The target is a bacterial phosphoesterase.

Target sequence: MKSIGVLSDTHGYLDERIFDHFANCDEIWHAGDIGSVEIIGQLQAFKPTRIVYGNIDTPQVRALTHENLHFEVEGFRVWITHIGGAPPRYNPQVMPVLKSNTPDIFVCGHSHILRVIRDKALNNMLYINPGAAGREGFHKFRTLLRFNLHEGLISQMEAIELGKRGVVYND

Starting binder sequence: MDIEKVLSEDEPDSGNYNRRIIFNFDADGDTMTEYAPYRDKEGRYAVRKRVSPLDDPDSVDEEILVFDSADDVQEFINQ

All structures and binding effects here are computed, not measured, and may be mistaken.

Assuming the binder acquires F23L, the complex is predicted to be less stable. F23, on the binder's first strand, makes a backbone hydrogen bond with the target's M157 and packs against its V116, M157, E158 and A159. Leucine keeps the hydrogen bond but packs only on M157. It may fit this largely nonpolar patch less well, though the lost contacts alone do not establish the cause. The starting design remains the incumbent.

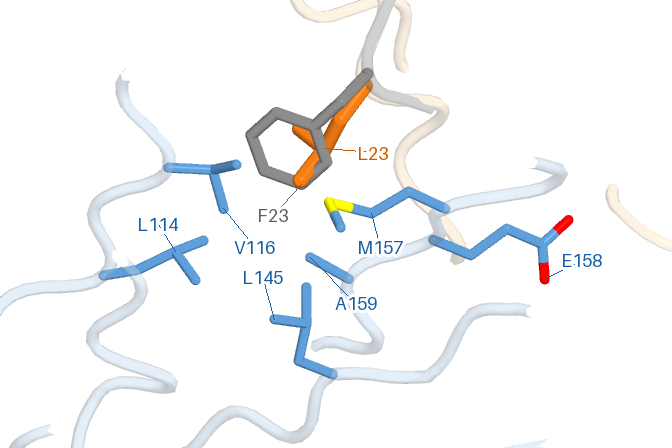
F23L beside target V116, M157, E158 and A159, with the old side chain gray, the new one orange and target residues blue. Dashes in these pictures mark polar contacts in a single prediction; some don't hold up in repeat predictions, and the text doesn't count them.

All told, the R19Q/F23R variant is predicted to bind far more weakly. In the incumbent, both first-strand positions pair with the target backbone, R19 with target E161 and F23 with target M157. The variant cannot be placed reliably. A charge on the nonpolar patch is a plausible liability, but the two changes cannot be separated, and both are dropped.

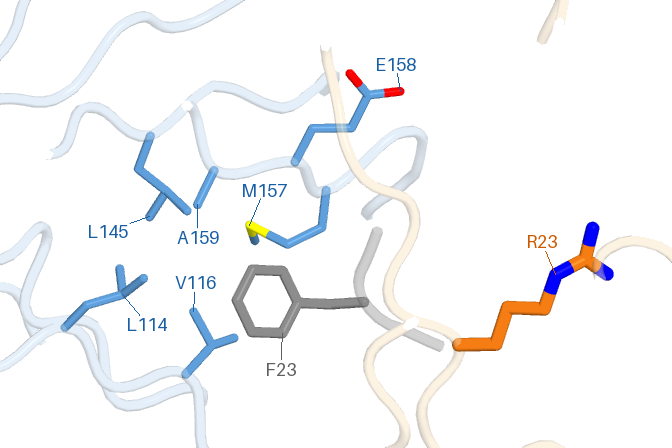
F23R, laid onto the incumbent's pose, near target V116, L145 and M157.

Versus the incumbent, F23A is expected to bind far worse, and the model finds no dependable binding geometry. Alanine can still form backbone hydrogen bonds, so the likely problem is that a methyl group covers too little of the surface around the target's M157. F23 stays.

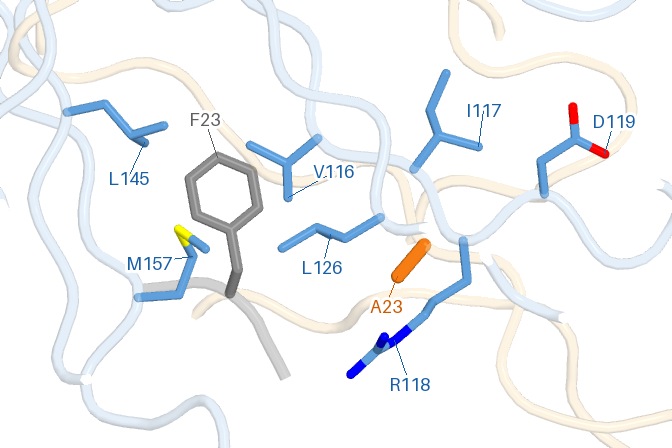
F23A, overlaid on the incumbent's pose, near target V116, L126 and M157.

Introduced into the incumbent, L54A produces a predicted gain in binding. The binder's loop residue L54 rests against the target's R118 and K120. Alanine gives up K120, still packs on R118 and adds a backbone-to-backbone hydrogen bond with it, perhaps because the smaller side chain lets the loop approach more closely. The gain comes even though binder N18 loses its packing on target H21, and binder F25 its packing on target L126 and M157. This variant becomes the incumbent.

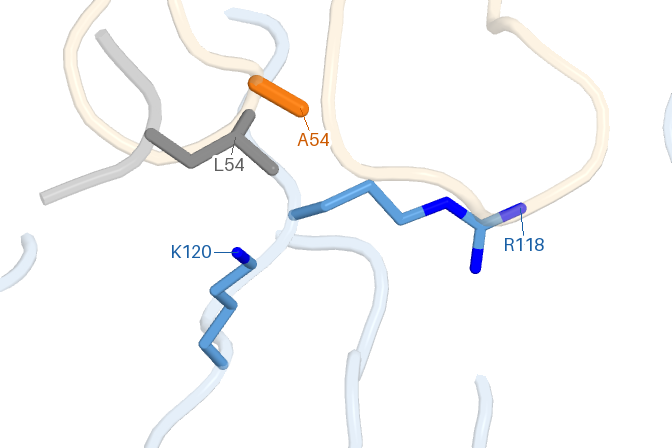
L54A next to target R118 and K120.

The E11N/F23I variant, modelled with the target, is seemingly a stronger binder. Binder loop position 11 has no lasting target contact with either residue. I23 retains the backbone bond and packing with target M157 but loses the other contacts of phenylalanine, while binder F25 regains target L126. Isoleucine branches near the backbone and favors strands, which might explain why it fares differently from leucine with the same contacts. However, E11N removes a negative charge and A54 is now present, so isoleucine cannot take sole credit. Both changes are carried forward.

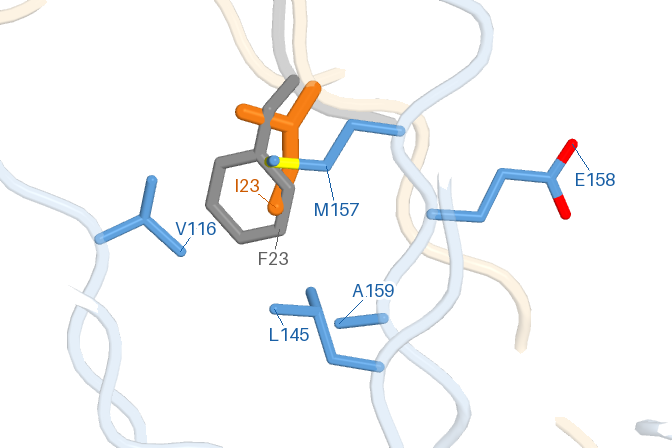
F23I among target V116, L145, M157 and A159.

With V6I, the complex is predicted to be about as stable as before. This binder loop position has no persistent contact with the target before or after, so the extra carbon has no evident partner there. The incumbent keeps V6.

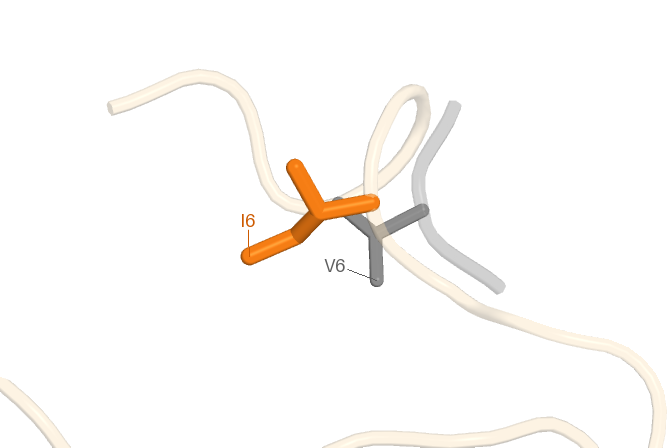
V6I, with no target residue close enough to draw.

Overall, R19G/I23H/A54G is computed to bind much more weakly, with no trustworthy placement on the target. All three binder positions make backbone hydrogen bonds in the incumbent, to target E161, M157 and R118 respectively. Glycines could loosen the strand and loop, and histidine is more polar than isoleucine, but the individual effects are unresolved. None is kept.

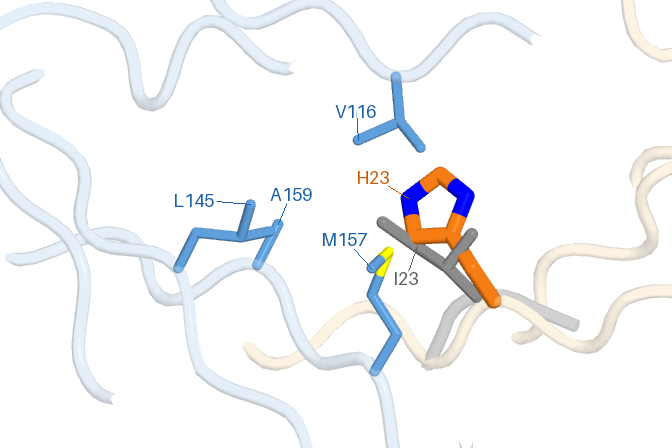
I23H near target V116, L145, M157 and A159.

Against the incumbent, I3V is predicted to bind about equally well. Neither side chain, near the binder's N terminus, holds a contact with the target, which is consistent with the trimming making little difference. I3 stays.

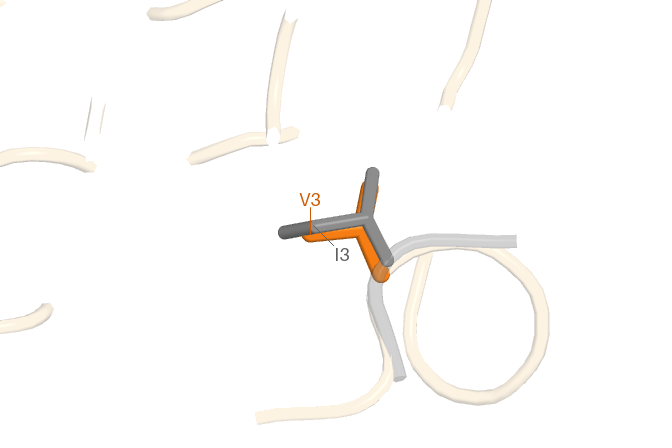
I3V, with no target residue within drawing range.

Added to the incumbent, R19H/R20V/I23R produces a predicted loss in binding. The binder shifts, and H19 and R23 only graze the target where their predecessors made backbone bonds. R20's salt bridge to target E158 disappears, and V20 instead bonds to the backbone of target A159 and packs on A159 and E161, suggesting that the strand has slipped. Binder M32, S52 and P53 pick up target R115, but binder Y17 loses its hydrogen bond to target E161 and its packing on G163, and binder F25 leaves target R118. The new contacts apparently do not compensate, and the variant is set aside.

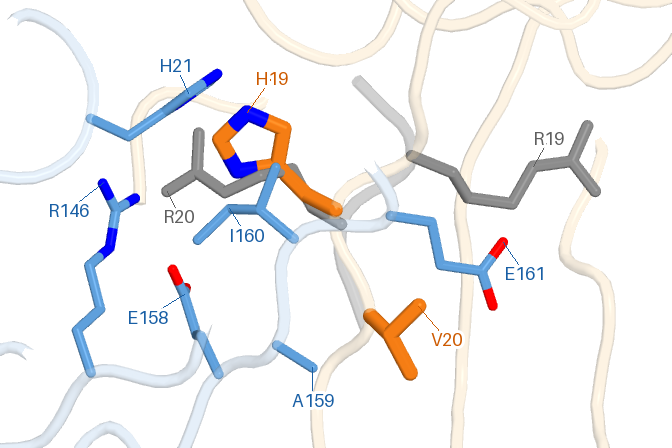
R19H and R20V near target R146, E158, A159 and E161.

In the model, R19M/D30Y is seemingly a far weaker binder, and its position on the target is uncertain. It replaces the binder strand residue paired with target E161 and the loop aspartate that forms a salt bridge with target K120. Tyrosine cannot supply that negative charge, though R19M could also be responsible. The incumbent stands.

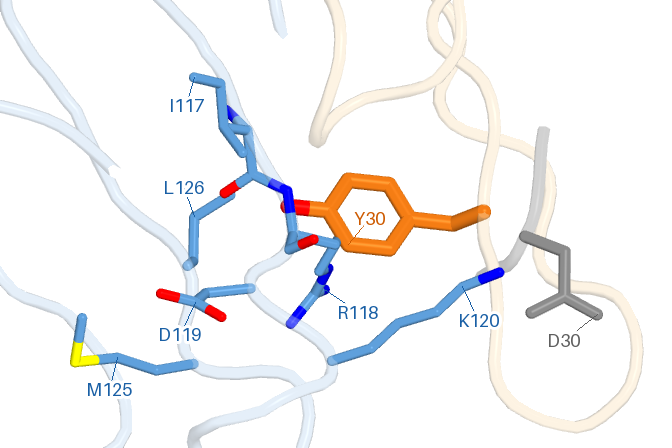
D30Y, placed on the incumbent's pose, near target R118, D119 and K120.

If the binder takes on I23R/A54S/D58E, the complex is expected to be far less stable. In the binder's loop, S54 preserves the backbone bond and packing with target R118, and E58 preserves the salt bridge with target R115. R23, however, loses the backbone bond to target M157 and merely brushes it and Q156. The binder shifts, its N18 leaving target H21 and pairing with target E161, while its R19 approaches the like-charged target R146. Binder Y17 again loses its E161 hydrogen bond and G163 packing. Arginine at 23 is the natural suspect, although it is not isolated. All three changes are discarded.

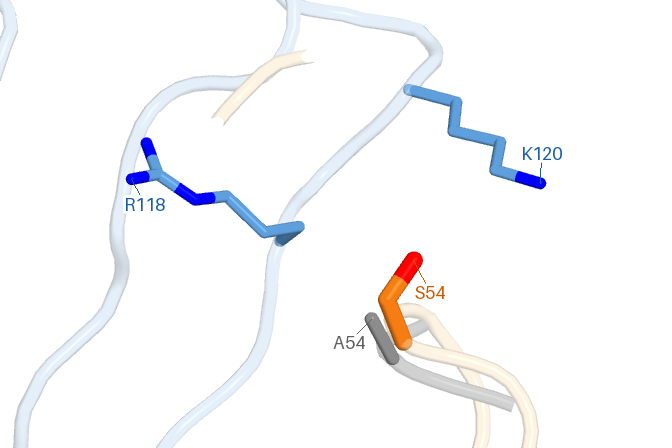
A54S beside target R118 and K120.

On balance, the N16T variant is predicted to bind no differently. The binder's loop residue N16 only skims the target's R17 and its tail at Y169, N170 and D171, and threonine skims Y169 alone. Such light contacts probably contribute little, and N16 is retained.

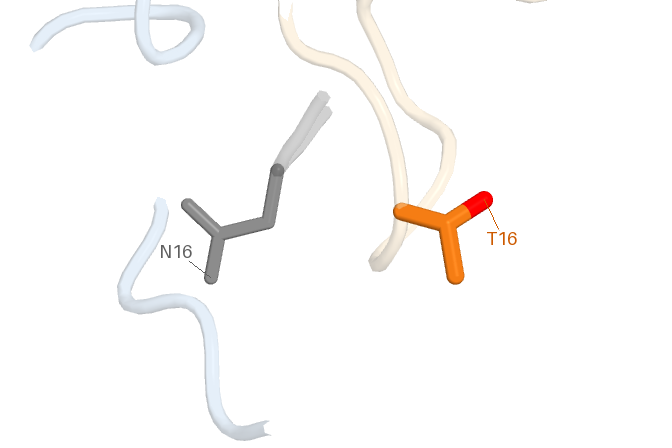
N16T, with the old binder laid onto the new pose and no target residue near enough to draw.

Compared with the incumbent, N16Y/D30K/M32S is predicted to bind worse. Y16 reaches further than asparagine, hydrogen bonding to target R17 and packing on R17 and Y169. But K30 forfeits the salt bridge with target K120, and S32, on the binder's second strand, loses methionine's packing on target V116. Binder M1 also replaces I22 against target E158. The lost charge pair and nonpolar contact may outweigh what tyrosine adds, and the incumbent is unchanged.

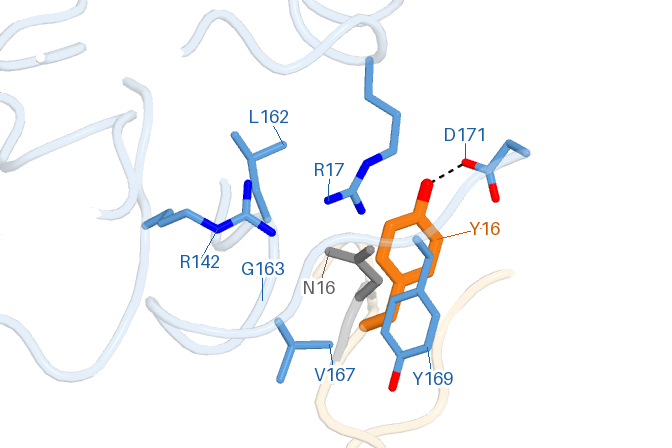
N16Y near target R17, V167 and Y169.

Built into the incumbent, L7F/S59N/D71E yields a predicted gain in binding. Binder positions 7 and 59 lie in loops and 71 in the helix, and none holds a target contact before or after. The only addition is binder N18 packing on target R17. An indirect effect on the binder's shape is possible, but the contacts do not explain the gain or assign it to one change. All three enter the incumbent.

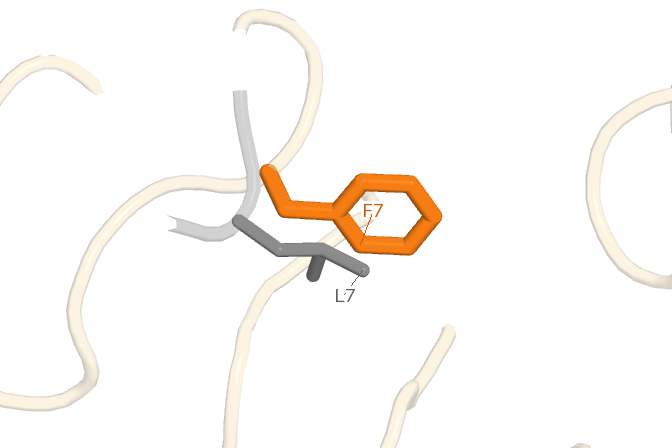
L7F, with no target residue close enough to show.

Modelled with the target, R20I appears to be a far weaker binder, with no reliable bound arrangement. R20, on the binder's first strand, forms a salt bridge with target E158 despite lying near the positive target R146. Isoleucine suits a strand but cannot pair with a charge, so this single change suggests that the salt bridge helps hold the strand in place. R20 stays.

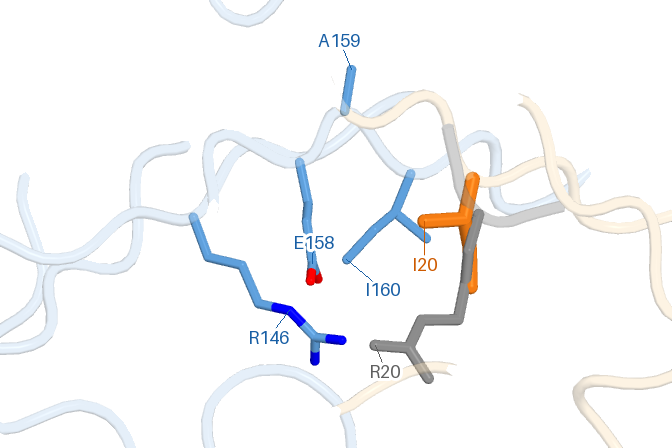
R20I facing target R146, E158 and I160.

Given R20I/E42D, the complex is predicted to be far less stable, and its geometry is again unresolved. Binder E42 is a loop residue with no regular target contact. Shortening it does not rescue R20I, which is enough by itself to account for the result. Neither change is adopted.

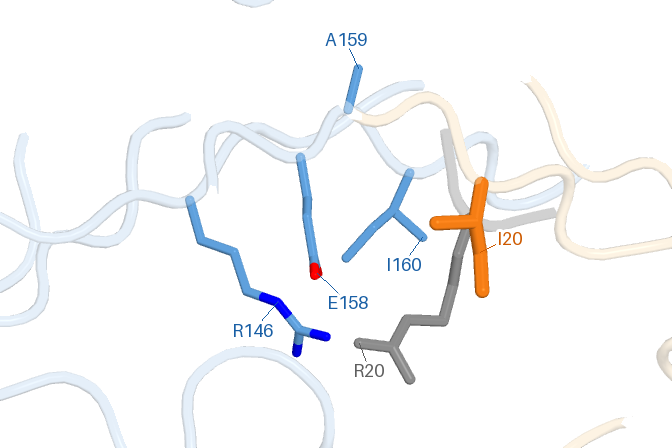
R20I in the R20I/E42D variant, near target R146, E158 and I160.

In sum, the E75D variant is expected to bind about as strongly as the incumbent. The change keeps a negative charge on the binder's helix, and neither residue engages the target. E75 remains.

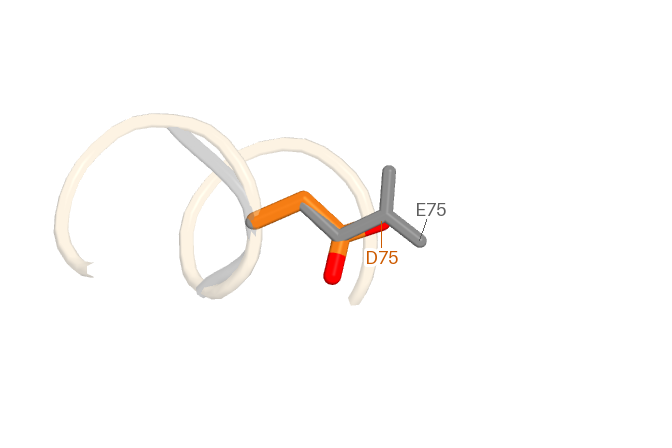
E75D, with no target residue near enough to appear.

Relative to the incumbent, I3V/R20I is predicted to bind far worse, and no convincing complex emerges. I3V, away from the interface, made little difference alone, so the loss of binder R20 and its salt bridge to target E158 is again the likely cause. Both changes are rejected.

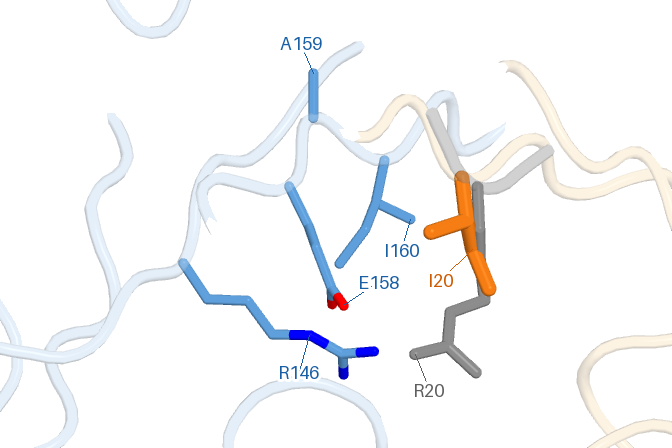
R20I in the I3V/R20I variant, near target R146, E158 and A159.

The best design overall carries L7F/E11N/F23I/L54A/S59N/D71E. It is predicted to bind far better than the starting design, with a confidently modelled interface.

Final binder sequence: MDIEKVFSEDNPDSGNYNRRIIINFDADGDTMTEYAPYRDKEGRYAVRKRVSPADDPDNVDEEILVFDSAEDVQEFINQ

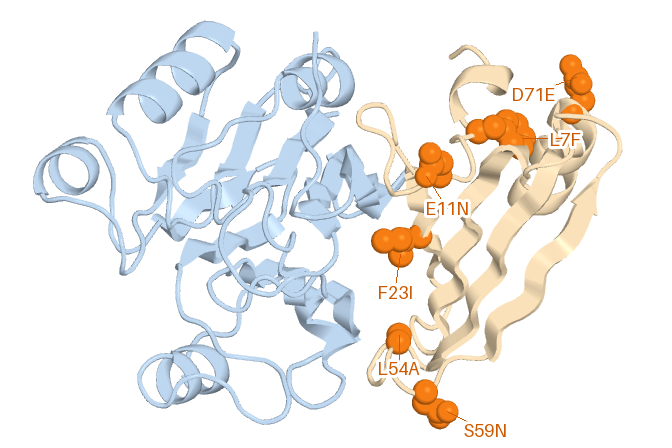
The final complex, with the target pale blue, the binder pale orange and the side chains that differ from the start as orange spheres.

The predictions favor a binder whose first strand pairs with the target backbone, with binder R19, I21 and I23 bonded to target E161, A159 and M157. Position 20 favors arginine opposite target E158. Position 23 favors a substantial nonpolar side chain, with isoleucine in the best design and phenylalanine preferred to leucine in the starting one. R19 is worth keeping, although it is never changed alone.

Around that strand, the modelled interface uses nonpolar binder F25 and M32 against target V116, and a small residue, alanine, at 54 for the backbone bond to target R118. Binder aspartates 13, 30 and 58 meet target K164, K120 and R115. Binder Y17 packs on target F141 and hydrogen bonds to E161, while binder N18 hydrogen bonds to target R17 and H21. Most of these contacts are not tested individually.

The predictions argue against isoleucine at 20 and alanine or leucine at 23. From combined changes only, they also discourage arginine or histidine at 23, giving up the acid at 30, and substitutions that shift the strand pairing. Conservative changes at 3, 6, 16 and 75 are expected to make little difference.